Q: What are the two sequences?

A: The target is GspS, a type II secretion system pilot lipoprotein from Pantoea: MLLCHKIKATVILCSLILSGCETPRHDVPDSHTQRQQLAALIASANWLRDRCHRLDIPAQPKIIAHALAQAKEKGWEMKNIKPQKLQQDIQTRYQAISDDEMTTVNKCGALNRASAPFLQGINR

The starting design is a 93-residue minibinder: MSEEVKKLIEEIKKLKKEIIKEVSSSNYPSYLEDIIDFYLEILDYYLDKLEDILERGGDANSEEYKEVKRKYEEAYKDWKKFKEEIKELRKKQ

A model of the two together, with the target as the first chain:
């Protein structure tokens, strides 16, 4: 209503600005869900490198940077991703992958396919 | 506006429904579900960009459309491979 209370705010052009601010976009997940998804992706990449001979996958710091860049591209608020909590979630997810009853061969297959869209462009 | 852009939007919406049905009818480990949910978020982002293109009167000749289409086609191919591989693994159980 009072977006542009200054004299120019009553101009019709200010209405267009308000419309642009309301442009529809899908609801983003809450910060807990965002962190869980990123942690699963990062842990999966670590596991693929450690246990599935994916030596082309870089060390964790680069994986994390890649994941955060993708999250930023999706419009996620990076300040909602606390580094220490993300590290804890990565460790928890890595352990969950390791503890899963599936054979290593089947885990490698499933993780390779599931994480392929995420891993695109990770080396450049 | 552009029929090609609208057609891609409908295709992505159809893929989302397929993935949601697959996840809800399957008993994936939670780490795989989280990865698949991130993929759904990527598809939602593509839909937002395509809807924005239509809202601005754009069409299939824009560089933004071409980039989204290219990224989507690669992701779709990867999803198909994932679905086939998991289907084979489940036949053994």
């Amino acid at each position: 209503m009072l977006l542009c209370h200054k004299i120019k705010a009553t101009v019709i052009l200010c209405s267009l600005i308000l419309s642009g601010c309301e442009t529809p976009r899908h609801d983003v997940p809450d910060s807990h869900t965002q962190r869980q998804q990123l942690a699963a992706l990062i842990a999966s990449a670590n596991w693929l490198r450690d246990r599935c001979h994916r030596l082309d996958i870089p060390a964790q710091p680069k994986i994390i940077a890649h994941a955060l860049a993708q999250a930023k591209e999706k419009g996620w608020e990076m300040k909602n991703i606390k580094p220490q909590k993300l590290q804890q979630d990565i460790q928890t997810r890595y352990q969950a992958i390791s503890d899963d009853e599936m054979t290593t061969v089947n885990k490698c297959g499933a993780l390779n396919r599931a994480s392929a869209p995420f891993l695109q462009g990770i080396n450049r | 506006m552009s029929e090609e852009v609208k057609k891609l939007i409908e295709e992505i919406k159809k893929l989302k429904k397929e993935i949601i049905k697959e996840v809800s009818s399957s008993n994936y480990p939670s780490y795989l579900e989280d990865i698949i949910d991130f993929y759904l978020e990527i598809l939602d982002y593509y839909l937002d960009k395509l809807e924005d293109i239509l809202e601005r009167g754009g069409d299939a000749n824009s560089e933004e459309y071409k980039e989204v289409k290219r990224k989507y086609e690669e992701a779709y191919k990867d999803w198909k491979k994932f679905k086939e591989e998991i289907k084979e693994l489940r036949k053994k159980q």

Q: Where do they meet?

A: Binder helices 2 and 3 lie against a mostly helical target surface that includes the nonpolar A40, L41, L111, A114 and P117, along with charged R93 and R113 and a loop bearing R25 and H26. All structures and mutation effects here are inferred from predictions, not measured. Each variant is built on, and compared with, the best design so far, called the reference.

Q: What comes of I to T at position 35 with Y to E at position 39, both in binder helix 2?

A: Computed binding drops sharply. In the reference, binder I35 rests on target A40, L41 and A114, and binder Y39 on target P117. The variant cannot be placed reliably, perhaps because polar side chains suit this nonpolar patch poorly.

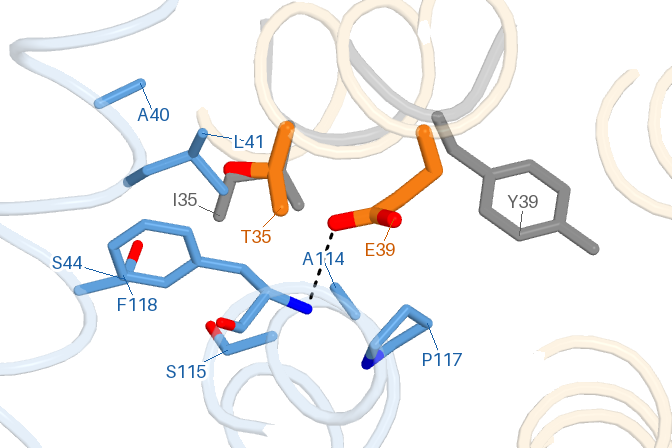
I to T at position 35 and Y to E at position 39 near target A40, L41, A114 and P117, with old side chains gray, new ones orange and target residues blue. Only one of the repeated predictions is pictured each time, with dashes for its possible hydrogen bonds; the text follows the consensus of the predictions, so the two can differ.

Q: And E to R at position 85, in helix 3?

A: It is predicted to be advantageous, and becomes the reference. The binder keeps its contact with target G109 but gives up a salt bridge to target R113, so the contacts do not explain the gain.

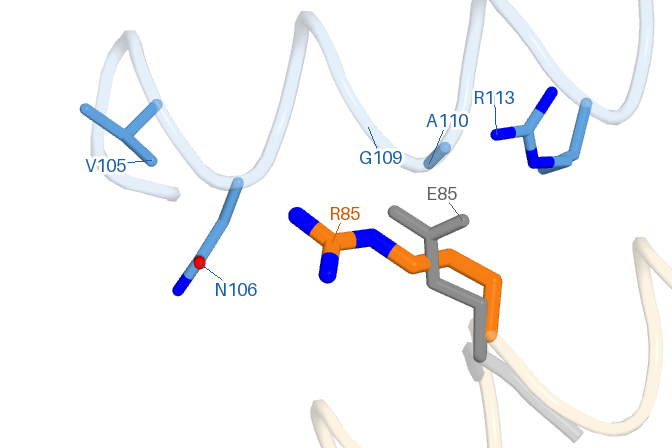
E to R at position 85, beside target G109 and R113.

Q: What about Y to N at position 39 with E to G at position 41?

A: Computed binding rises greatly, and both mutations carry forward. Binder N39 still touches target P117 and adds a hydrogen bond to the target A114 backbone, so a small, neutral polar group seems to fit here. Binder G41 loses glutamate's packing on target P29 and W76, while binder S30 gains a hydrogen bond to target R93. Neither mutation can be credited alone.

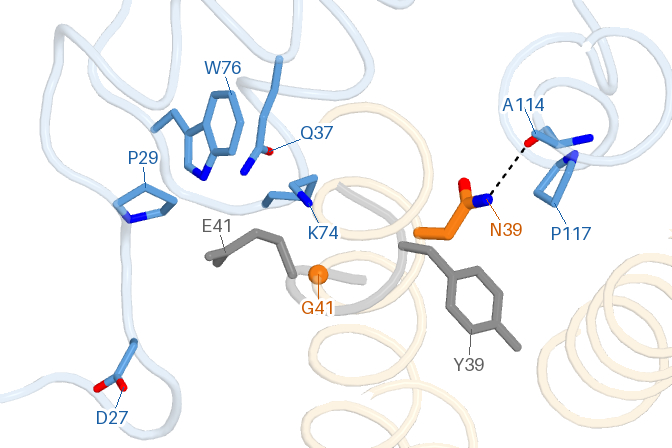
Y to N at position 39 and E to G at position 41, with target P29, W76, A114 and P117.

Q: How does F to I at position 38 fare?

A: It is predicted to be severely damaging. Binder F38 nestles among target Q37, L41, K74 and W76, whereas the variant has no dependable placement. A shorter, branched side chain probably cannot fill the ring's space.

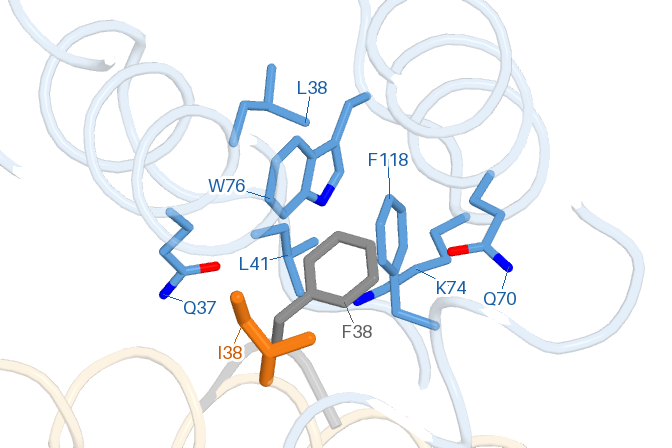
F to I at position 38, among target Q37, L41, K74 and W76.

Q: And P to K at position 29, in the loop before helix 2?

A: The model predicts a strongly destabilized complex. Binder P29 only grazes target D100 and M102. Lysine forms a salt bridge with that D100, but the binder shifts and its S30 loses a hydrogen bond to target R93. Proline's rigidity may matter more than the added charge pair.

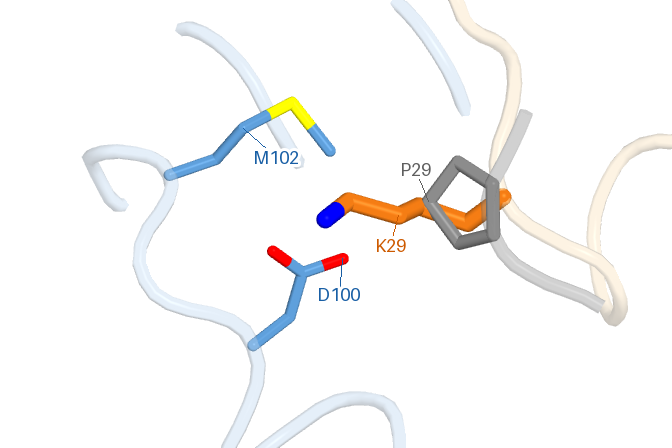
P to K at position 29, near target D100 and M102.

Q: What follows from E to K at position 51 with L to I at position 89?

A: The pair is predicted to be tolerated, and the reference stays. Binder position 51 goes from brushing target R25 to placing a like charge near it, and binder position 89 trades target N106 for R113. Neither contact appears decisive.

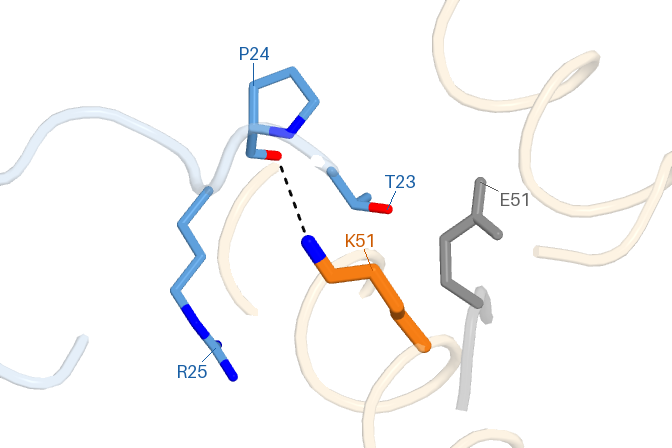
E to K at position 51, near target R25.

Q: What about P to F at position 29 with D to E at position 52?

A: Computed binding falls steeply. Binder F29 leans on target M102, but binder S30 and Y31 lose hydrogen bonds to target R93 and D100. The salt bridge from binder position 52 to target R25 also goes. The loss at S30 echoes the lysine variant, again suggesting that proline positions its neighbors.

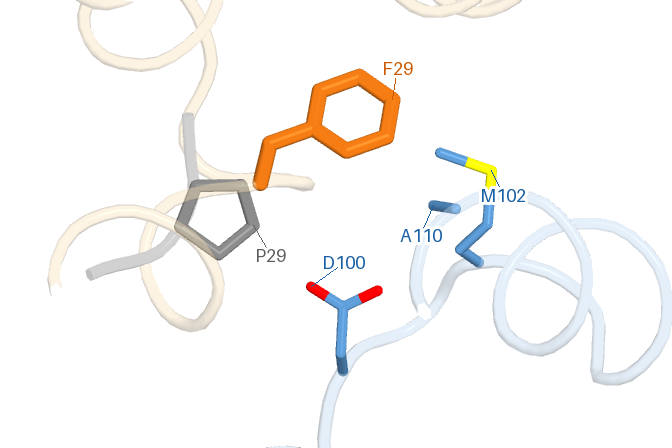
P to F at position 29, by target D100 and M102.

Q: And D to L at position 48 with F to Y at position 82?

A: Together they are predicted to stabilize the complex, giving a new reference. Binder L48 packs against target H26, where aspartate made a hydrogen bond. Binder F82 lay on target R113 and A114; tyrosine, with its extra hydroxyl, hydrogen-bonds to that arginine's backbone and touches target P117. The binder shifts, bringing E22 and V23 of its first helix against target R113. Either mutation could be responsible.

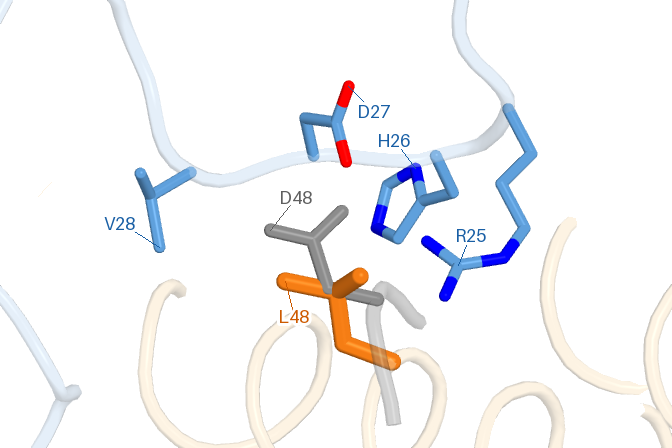
D to L at position 48 near target R25 and H26, with the old binder overlaid on the new pose.

Q: How about I to F at position 35 with Y to E at position 45?

A: They are predicted to be highly damaging. No credible complex emerges. Phenylalanine may crowd the spot that binder I35 occupies against target A40, L41 and A114, while glutamate removes the ring that binder Y45 lays on target K74 and G75.

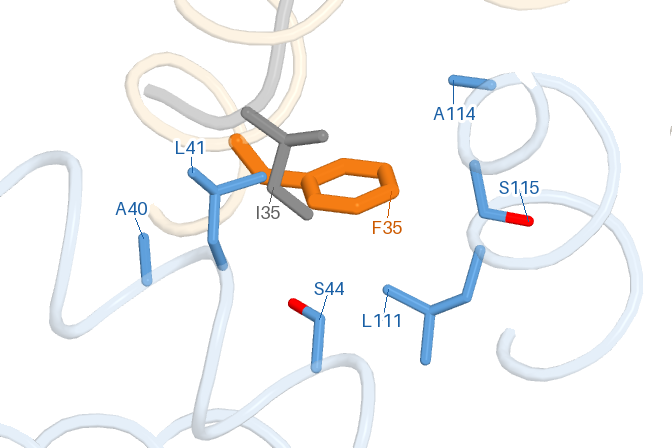
I to F at position 35, against target A40, L41 and A114.

Q: What happens with R to E at position 85 and L to I at position 89?

A: Computed binding goes far down. Neither position holds a lasting target contact before or after, yet the binder moves and its V23 leaves target A110 and R113. Since I89 was tolerated in an earlier pair, undoing R85 is the likelier cause, apparently acting indirectly.

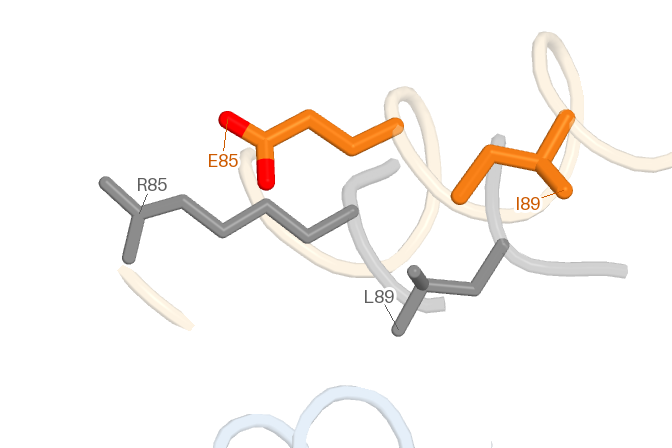
R to E at position 85 and L to I at position 89, with the old binder overlaid on the new pose and no target residue close enough to draw.

Q: And D to E at position 44 with L to D at position 48?

A: This pair is predicted to destabilize the complex. Binder D44 hydrogen-bonds to target H26 and binder L48 packs on it. Their replacements only skim that target loop, which may account for the decline.

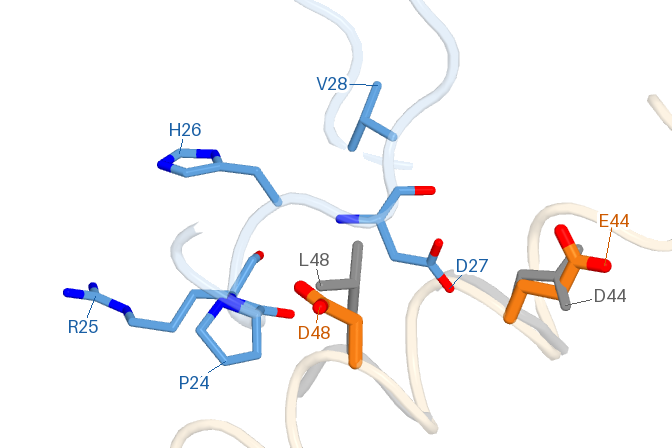
D to E at position 44 and L to D at position 48, beside target R25, H26 and D27.

Q: What about D to E at position 52 with K to E at position 87?

A: Computed binding goes down. Binder D52 and E55 both lose salt bridges to target R25, and binder D44 lets go of target H26. Position 87 has no stable target contact in either form, so any effect there is presumably indirect.

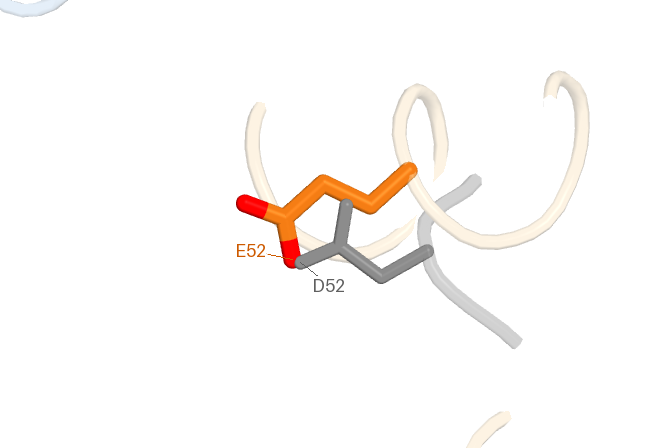
D to E at position 52, with the old binder overlaid on the new pose and no target residue near enough to show.

Q: And P to V at position 29 with Y to F at position 45?

A: A large loss of binding is predicted. Binder F45 keeps tyrosine's contacts with target K74 and G75. Binder V29, however, lacks proline's packing on target D100 and M102, and binder S30 again parts from target R93. That points toward position 29, without isolating it.

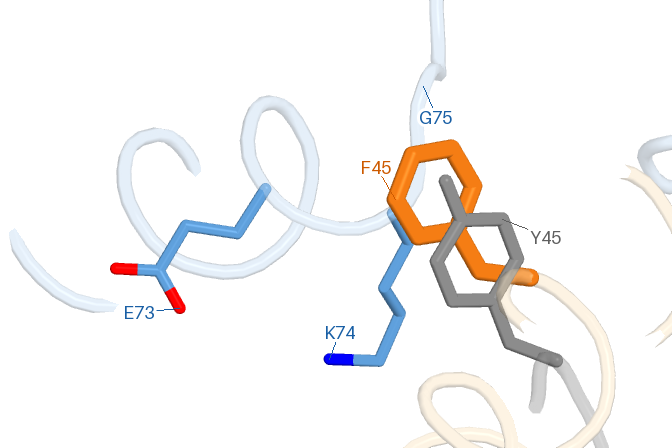
Y to F at position 45, next to target K74 and G75.

Q: What does D to E at position 44 do alone?

A: It is predicted to be very damaging. The binder's hydrogen bond and packing with target H26 both vanish. The charge is unchanged, so the extra carbon probably misplaces the carboxylate.

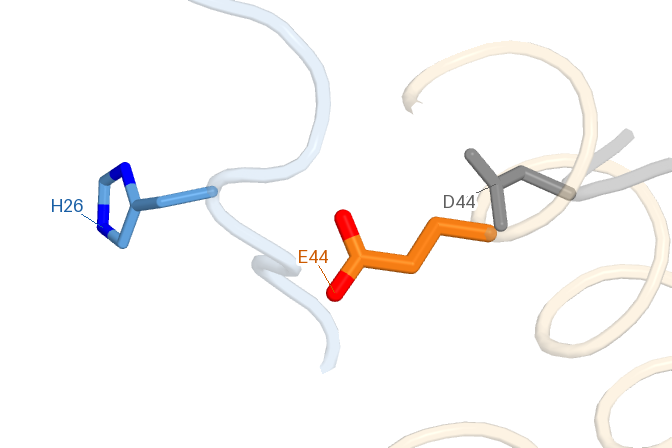
D to E at position 44, near target H26.

Q: And E to D at position 55?

A: Computed binding holds about level, leaving the reference in place. The shorter binder side chain loses its salt bridge and scarcely reaches target R25, suggesting that this pairing adds little.

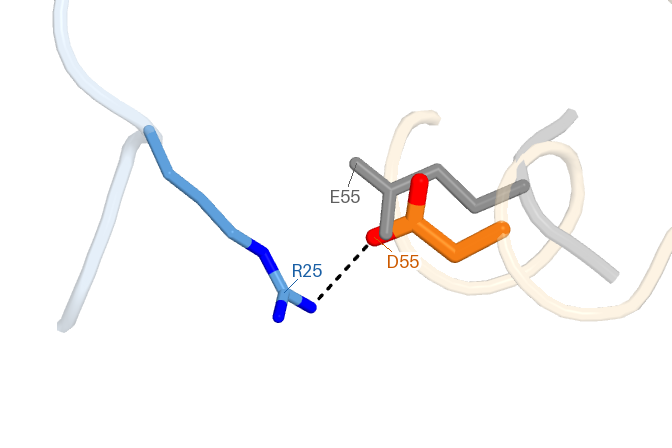
E to D at position 55, near target R25.

Q: What about D to E at position 52 with E to D at position 55?

A: The combination is predicted to be tolerated, with no gain to keep. Both binder salt bridges to target R25 disappear, so they seem dispensable. This shifts suspicion for the earlier declines involving E52 toward its partner mutations at positions 29 and 87.

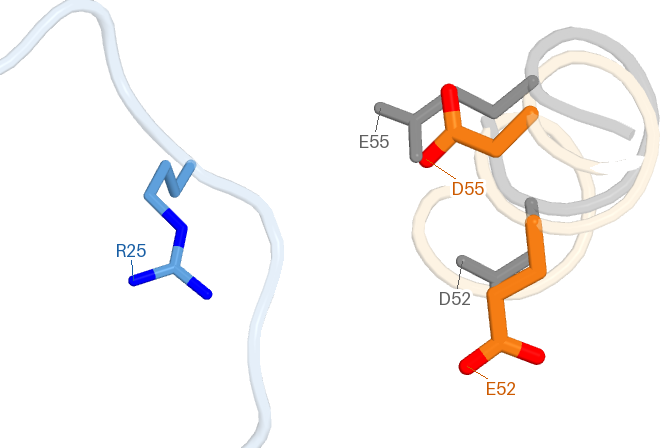
D to E at position 52 and E to D at position 55, with target R25.

Q: Which design is best overall?

A: The one combining N39, G41, L48, Y82 and R85. Its computed binding is far above the starting design's, with a confidently predicted interface: MSEEVKKLIEEIKKLKKEIIKEVSSSNYPSYLEDIIDFNLGILDYYLLKLEDILERGGDANSEEYKEVKRKYEEAYKDWKKYKERIKELRKKQ

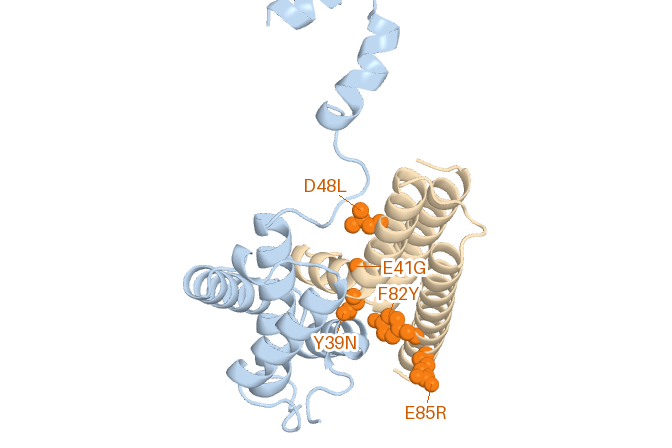
The final complex, with the target pale blue, the binder pale orange and side chains that differ from the start as orange spheres.

Q: What does this target want from a binder?

A: The predictions favor an aromatic ring at binder position 38, between target L41, K74 and W76, and a medium-sized nonpolar residue at 35, against target A40, L41 and A114. They favor proline at 29, apparently helping binder S30 and Y31 meet target R93 and D100, and a short aspartate at 44 for target H26.

Binder N39 and Y82 supply hydrogen bonds to the target backbone at A114 and R113, though their predicted gains come paired with G41 and L48, respectively. At binder position 85, arginine is favored over glutamate for reasons that remain unclear.

The predictions argue against replacing binder P29, swapping the ring at 38 for isoleucine or lengthening D44, and less certainly against polar or bulky residues at 35. Salt bridges are a poor guide here: those to target R25 look optional, and a new one to target D100 accompanies a large predicted loss.